Target, a DUF234 domain-containing protein from Halobacteriales (possibly just one domain of it): MDGTIEPGLPDHVATTFEDVCVEATWVAIRRGELGPYSKVGRWWYGEDEIDVVGLEPSDDRLLLAECKWTTDPVGLGVAESLREKAGRVRWGPNTREEEFALFSKSGFADGLADELDDSWSLFNLEELDGLLA

Starting design, a 94-residue minibinder: RRLSPREIVEELFKIARKYEKVEDYESLIDEDKLPESHTFLLNVTDEEAYVISILPLKDGNWVLSLENNYGEEEASRITKEVAKEIVRFHLKNR

This is the structural model for those sequences.
Amino acid sequence: MDGTIEPGLPDHVATTFEDVCVEATWVAIRRGELGPYSKVGRWWYGEDEIDVVGLEPSDDRLLLAECKWTTDPVGLGVAESLREKAGRVRWGPNTREEEFALFSKSGFADGLADELDDSWSLFNLEELDGLLA
Amino acid sequence: RRLSPREIVEELFKIARKYEKVEDYESLIDEDKLPESHTFLLNVTDEEAYVISILPLKDGNWVLSLENNYGEEEASRITKEVAKEIVRFHLKNR
């Protein structure tokens, strides 16, 4: 065992920032702010990774999301990088519906939402925690 | 040393094939526990990919499913402890 402290079979105690992002994704799904999706996980290929992917096979719908825990607001570059990586995800038909999300601790660049189409949702991680009642 | 995506998939098939196969399991999923599930998507090549799913069942067991991008699926009913081992295996090789 390489020293990762017991993640536990998903007891949903967040142990890394990525675990927090998967948990936030499930919260957004439950609220109807994303999805629905029946599977949530990660994608990787070579050096490329996507922090969160969600799958809804019955609708051929794919969620692609990144999570950022930086002191800088998330900007268009993160969104453009995610869109490029989405093209490498081999899942579903070529006509699949794609939904995009960005999760940020420190917010988003001014005007970012205006530069993105309506397939994108932007989440401030602290507001998601505050709404878990 | 990390395993390649193909080695990861091959190891998970070896684990799955030790256990009882399950078909048509979607109605058996414990939807209240879906946030406890774990899913990995990985490309083995530009043209070959797998979705690996570890999903909770209503009877307290879990399913391990491996589905390629051509729709071919093998799914097995596993115990909670085996599911935990697979999650640890994935984290080790991520």

The site centers on a target strand carrying Lys39, Arg42, Trp43, Trp44 and Tyr45, with Glu18, Trp26, Arg30 and the stretch from Arg88 to Trp91 around it. The binder's first strand pairs with it, backbone to backbone. All structures and binding effects here are computed estimates, with no experiment behind them.

What happens when the binder changes glutamate 36 to glutamine, serine 37 to phenylalanine, asparagine 43 to tyrosine and arginine 94 to histidine?

Glu36 and Ser37 lie by the target's Pro10, Asn43 hydrogen-bonds to its Trp43 and Arg88 backbone, and Arg94 pairs with its Glu18. The variant is a much poorer predicted binder. Phe37 meets the target's Trp26, but the binder shifts and its Leu41 loses a backbone bond to the target's Trp44, suggesting that added bulk disturbs the strand pairing.

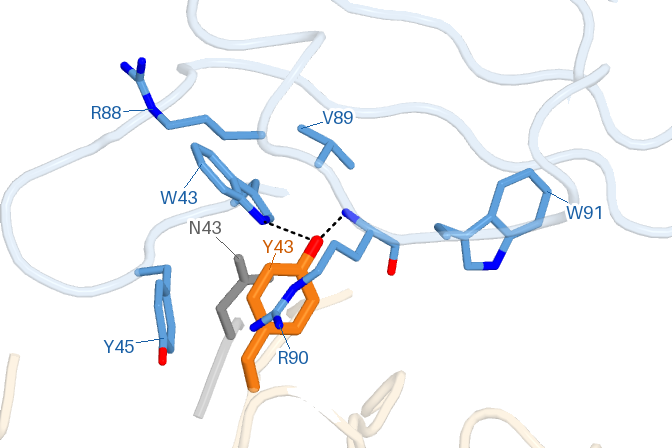
Asparagine 43 to tyrosine near the target's Trp43, Tyr45 and Arg90, with the old side chain gray, the new one orange and target residues blue. Each close-up shows one of several predicted models, with close polar atoms joined by dashes; only those that persist from model to model count as bonds in the text.

How does the starting design take proline 35 to tyrosine, glutamate 36 to aspartate and valine 87 to isoleucine?

The original residues touch the target's Trp26, Pro10 and Leu9, respectively. The combination is predicted to be damaging. Tyr35 keeps its partner, but Asp36 and Ile87 find none as the binder moves, so contact may be lost with nothing to replace it.

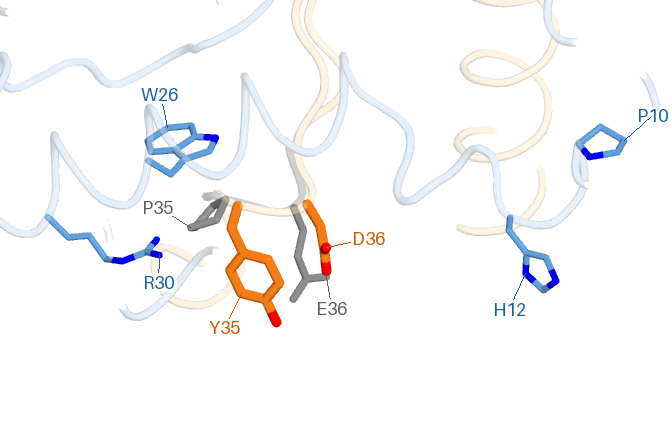
Proline 35 to tyrosine and glutamate 36 to aspartate, near the target's Pro10, Trp26 and Arg30.

What about leucine 41 to aspartate, arginine 88 to histidine, histidine 90 to tyrosine and arginine 94 to histidine?

Leu41 nestles against the target's Trp43, Val53 and Leu55, His90 against its Trp44, and Arg94 by its Glu18, while the binder's Arg88 is free. This is a far poorer predicted binder, with no reliable placement on the target. Asp41 is the likeliest cause, since burying a charge among hydrophobic side chains is costly.

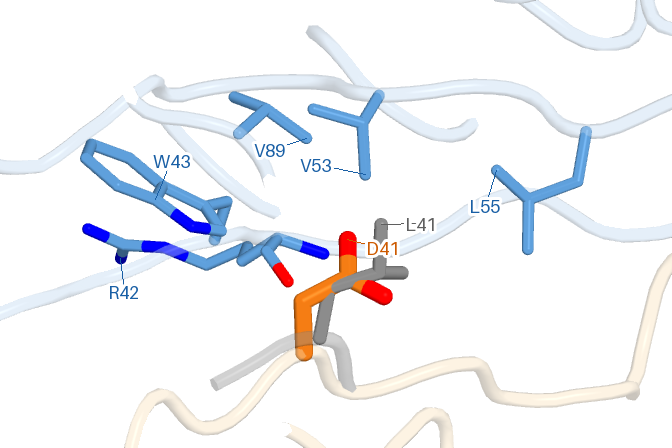
Leucine 41 to aspartate, overlaid on the earlier pose, with the target's Trp43, Val53 and Leu55.

What follows from leucine 34 to phenylalanine, glutamate 36 to glutamine, phenylalanine 40 to valine and histidine 90 to glutamine?

Leu34 touches the target's Trp26, Glu36 its Pro10, and both Phe40 and His90 its Trp44. A poorer predicted binder results. Both tryptophans stay in contact in a shifted pose, though the smaller Val40 may cover Trp44 less well.

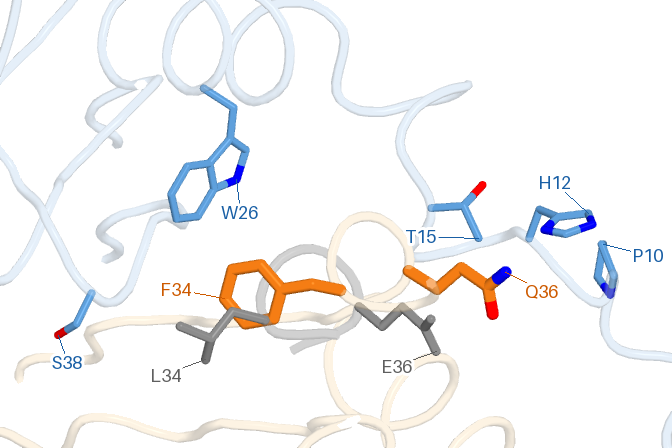
Glutamate 36 to glutamine and leucine 34 to phenylalanine, near the target's Pro10, Trp26 and Ser38.

How do proline 35 to glutamate, glutamate 36 to leucine and histidine 90 to valine fare?

The old residues rest on the target's Trp26, Pro10 and Trp44, respectively. These substitutions are predicted to be advantageous, and the variant becomes the best design so far. Glu35 keeps Trp26 and adds a salt bridge to the target's Arg30, a plausible source of the gain. Val90 stays on Trp44, Leu36 has no lasting partner, and a shift brings the binder's Leu41 against the target's Val89 and Trp91.

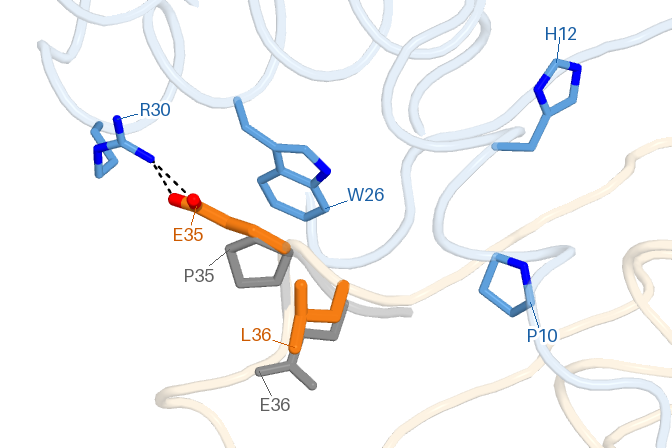
Proline 35 to glutamate and glutamate 36 to leucine, near the target's Pro10, Trp26 and Arg30.

On this new background, what do valine 51 to isoleucine, asparagine 69 to aspartate and arginine 94 to aspartate do?

Val51 touches the target's Leu55 and Asn69 its Arg90, while Arg94 now bridges its Glu18 and Glu49. The variant is a poorer predicted binder. Asp69 and Asp94 pair with the target's Arg90 and Arg42, but Asp94 also faces its like-charged Glu49. Ile51 reaches the target's Trp91 as the binder's Leu41 leaves it, so repulsion or crowding could be responsible.

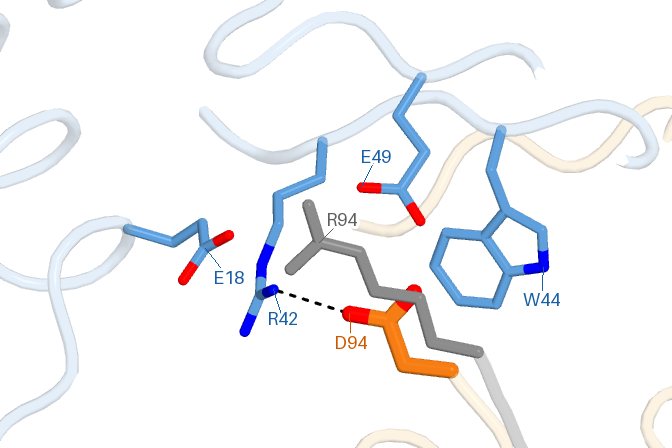
Arginine 94 to aspartate among the target's Glu18, Arg42, Trp44 and Glu49.

What is the effect of leucine 55 to glutamate, glutamate 81 to isoleucine and leucine 91 to isoleucine?

Leu55 grazes the target's Lys39, Leu91 grazes its Arg42, and Glu81 has no partner. The set is predicted to be severely damaging, leaving no dependable pose. Such light contacts cannot explain this; perhaps a charge at position 55 upsets the binder's own packing.

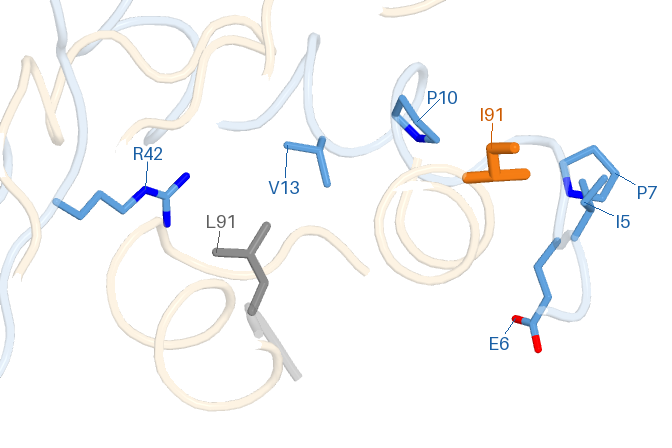
Leucine 91 to isoleucine, overlaid on the earlier pose, near the target's Pro10, Val13 and Arg42.

What comes of leucine 42 to methionine, threonine 45 to methionine and asparagine 69 to aspartate?

Leu42 lies on the target's Trp44, Thr45 brushes its Tyr45, and Asn69 meets its Arg90. Together they make a poorer predicted binder. The methionines keep those contacts and Asp69 forms a salt bridge, but the binder's Leu41 and Asn43 lose backbone bonds to Trp44. Looser strand pairing may outweigh the new charge pair.

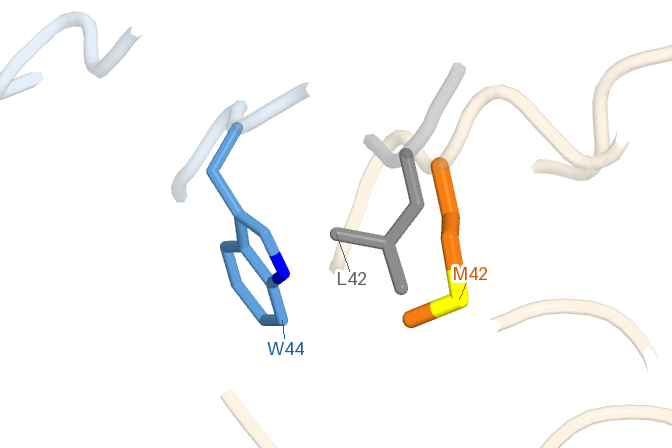
Leucine 42 to methionine beside the target's Trp44.

And leucine 34 to tyrosine, glutamate 85 to arginine, arginine 88 to phenylalanine and leucine 91 to glutamate?

Leu34 touches the target's Trp26 and Ser38, Leu91 skims its Arg42, and the others make no lasting contact. Heavy damage is predicted. Tyr34 adds a hydrogen bond to the Ser38 backbone, but Glu91 sits near the target's Asp19. That repulsion may contribute to a shift that separates the binder's Arg94 from the target's Glu18.

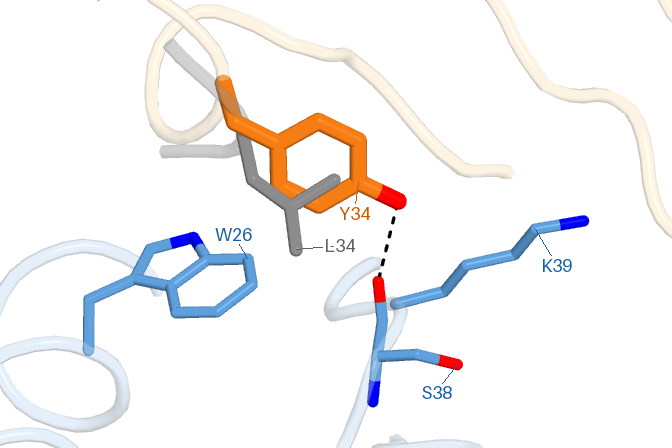
Leucine 34 to tyrosine near the target's Trp26, Ser38 and Lys39.

How does the design respond to phenylalanine 40 to tyrosine, phenylalanine 89 to tryptophan and arginine 94 to leucine?

Phe40 and Arg94 both touch the target's Trp44, Arg94 also has its salt bridges, and Phe89 has no target partner. The substitutions are predicted to be tolerated, without displacing the best design so far. Tyr40 and Leu94 stay on Trp44. Losing the bridges may be offset by relief from the target's like-charged Arg42.

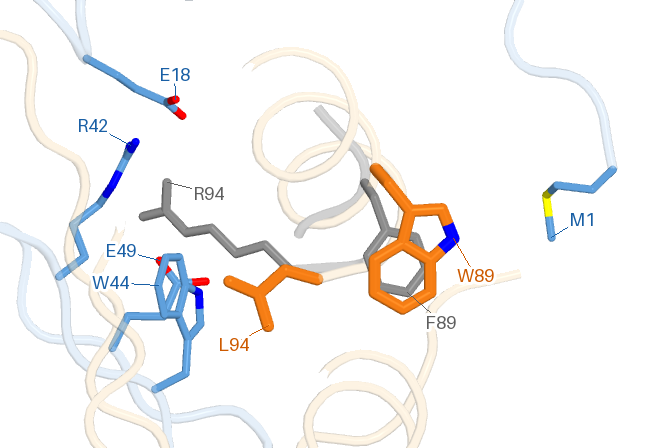
Arginine 94 to leucine and phenylalanine 89 to tryptophan, with the target's Glu18, Arg42, Trp44 and Glu49.

What do glutamate 35 to proline, arginine 88 to lysine and valine 90 to leucine bring?

Glu35 engages the target's Trp26 and Arg30, Val90 touches its Trp44, and Arg88 is unpartnered. The result is a poorer predicted binder. Both tryptophan contacts survive, but proline cannot pair with Arg30, which probably accounts for some of the decline.

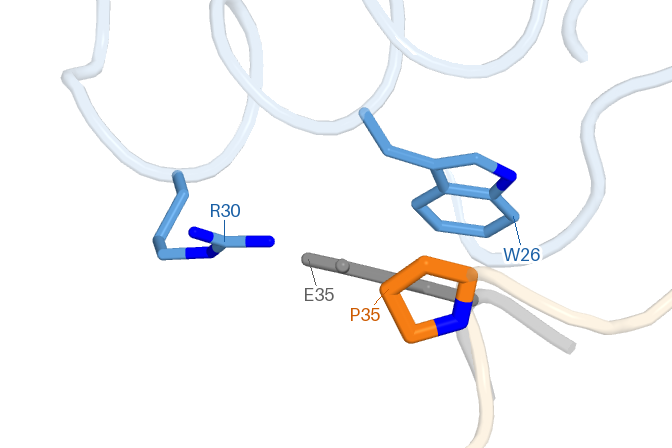
Glutamate 35 to proline beside the target's Trp26 and Arg30.

What if the substitutions are glutamate 35 to isoleucine, asparagine 43 to tyrosine, aspartate 46 to glutamate and leucine 91 to alanine?

Glu35 pairs with the target's Arg30, Asn43 and Asp46 hydrogen-bond to its Trp43 and Tyr45 respectively, and Leu91 grazes its Arg42. These are predicted to be highly damaging. The binder moves, losing the salt bridge and both of those hydrogen bonds. The short polar residues at 43 and 46 may fit where longer ones cannot.

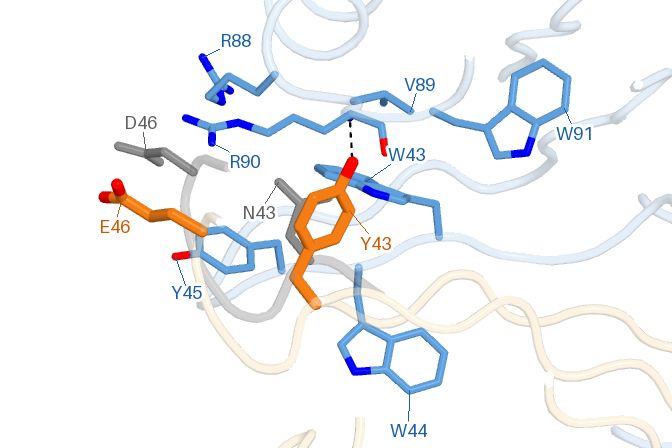
Asparagine 43 to tyrosine and aspartate 46 to glutamate, near the target's Trp43, Tyr45 and Arg90.

Where do glutamate 11 to serine, isoleucine 15 to tyrosine and leucine 91 to phenylalanine lead?

Of these, only Leu91 reaches the target, lightly, at Arg42. The variant is an essentially unchanged predicted binder and is not kept. Phe91 lies more fully against Arg42, apparently to little effect, and Ser11 and Tyr15 stay clear of the interface.

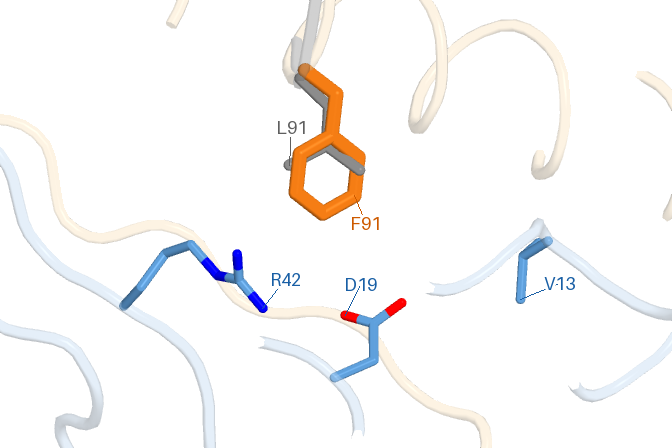
Leucine 91 to phenylalanine near the target's Val13, Asp19 and Arg42.

What results from tyrosine 19 to phenylalanine, glutamate 35 to arginine, serine 37 to alanine and glutamate 81 to glutamine?

Glu35 pairs with the target's Arg30, Ser37 brushes its Trp26, and the others lack target partners. The change is predicted to be damaging. Arg35 still rests on Trp26, but a positive side chain cannot bridge to Arg30, the likeliest explanation.

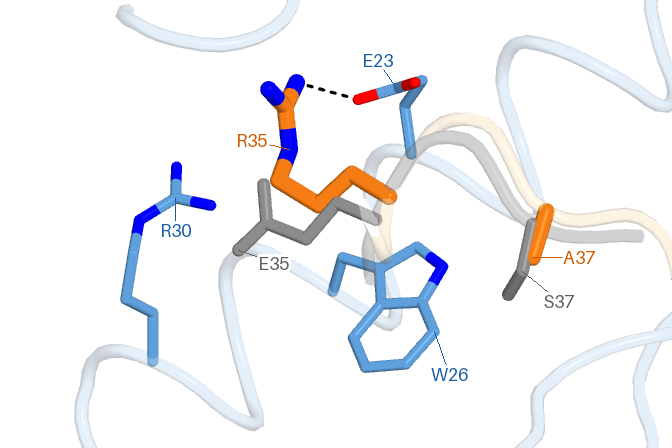
Glutamate 35 to arginine and serine 37 to alanine, near the target's Glu23, Trp26 and Arg30.

How about glutamate 35 to lysine, histidine 38 to proline and arginine 88 to lysine?

Glu35 holds the target's Arg30, His38 just reaches its Val40, and Arg88 is free. This variant is a much poorer predicted binder. Lys35 forfeits the salt bridge, and Pro38 meets the target's Ala14 in a shifted pose. Proline is rigid and lacks a backbone hydrogen-bond donor, so it may also distort the binder's pairing strand.

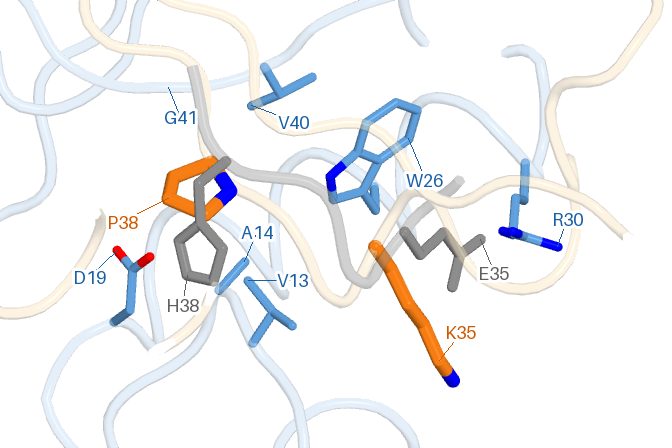
Glutamate 35 to lysine and histidine 38 to proline, near the target's Ala14, Trp26, Arg30 and Val40.

What happens with serine 53 to asparagine, valine 90 to phenylalanine and arginine 94 to isoleucine?

Ser53 hydrogen-bonds to the target's Lys39, Val90 and Arg94 touch its Trp44, and Arg94 bridges its Glu18 and Glu49. The set is predicted to be tolerated, with no real gain, and is not carried forward. The hydrogen bond and bridges go, but Phe90 and Ile94 cover Trp44. In the shifted pose the binder's Glu47 pairs with the target's Arg90, possibly compensating.

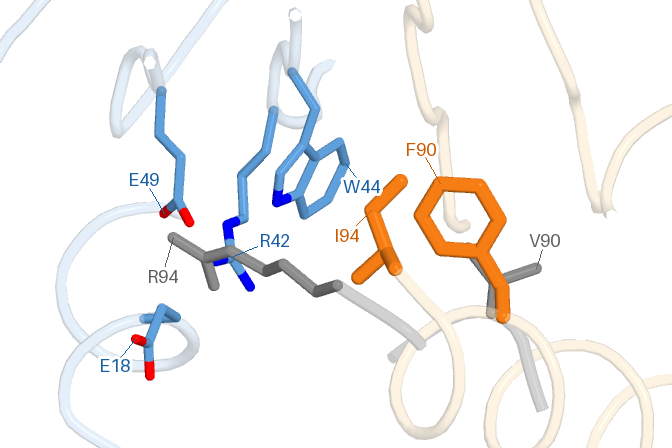
Arginine 94 to isoleucine and valine 90 to phenylalanine, near the target's Glu18, Arg42, Trp44 and Glu49.

What do proline 5 to asparagine, leucine 34 to arginine, alanine 49 to serine and tryptophan 62 to tyrosine do?

Pro5 skims the target's Trp44, Leu34 touches its Trp26 and Ser38, Ala49 meets its Arg90, and Trp62 has no partner. The variant is a better predicted binder and is kept. Asn5, Arg34 and Ser49 hydrogen-bond to the target backbone at Trp44, Ser38 and Arg90, respectively, while Tyr62 remains free. Adding these bonds while preserving packing probably helps, though no substitution can be credited alone.

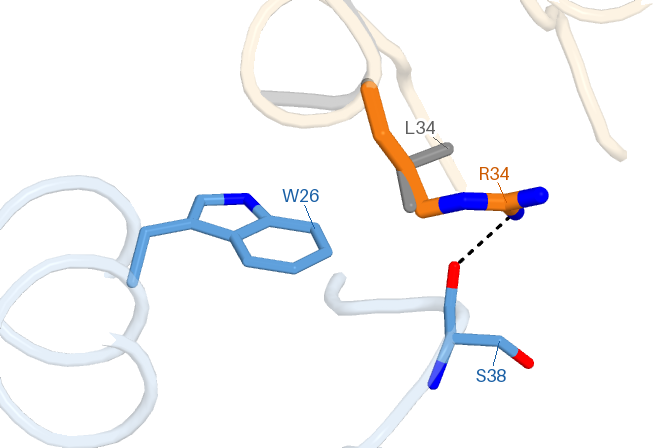
Leucine 34 to arginine beside the target's Trp26 and Ser38.

That variant is the best overall, a far better predicted binder than the start, with a confidently modeled interface. It carries Glu35, Leu36 and Val90, together with Asn5, Arg34, Ser49 and Tyr62.

Final design: RRLSNREIVEELFKIARKYEKVEDYESLIDEDKRELSHTFLLNVTDEESYVISILPLKDGNYVLSLENNYGEEEASRITKEVAKEIVRFVLKNR

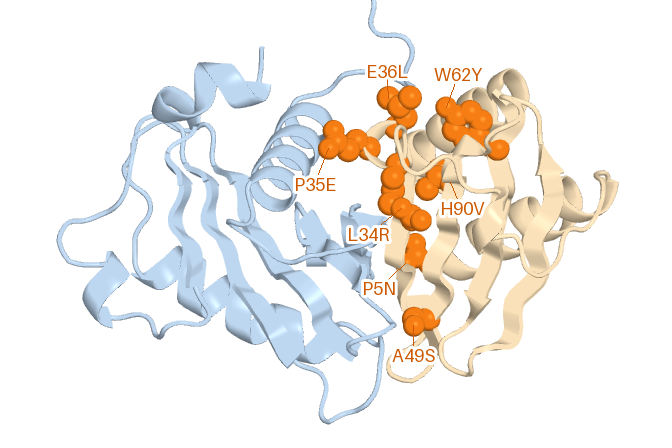
The whole final complex, with the target pale blue, the binder pale orange and side chains that differ from the start as orange spheres.

So what does this target want from a binder?

The predictions favor an undisturbed strand at binder positions 39 to 43, paired with the target's Arg42 and Trp44. Position 41 suits a hydrophobic residue against the target's Trp43, Val89 and Trp91, while aromatic or aliphatic residues at 40, 42 and 90 cover its Trp44. Short polar residues at 43 and 46 suit the target's Trp43 and Tyr45, and glutamate at 35 complements its Arg30. Side chains at 5, 34 and 49 that hydrogen-bond to the target backbone are favored as a group. Positions 91 and 94 appear to accept hydrophobic replacements.

Although no substitution is tested alone, the predictions argue against losing the acid at 35, proline at 38, tyrosine at 43, and acids at 41, 55, 69, 91 or 94. A new salt bridge seems to be worth little when the strand pairing or the packing around binder Leu41 suffers.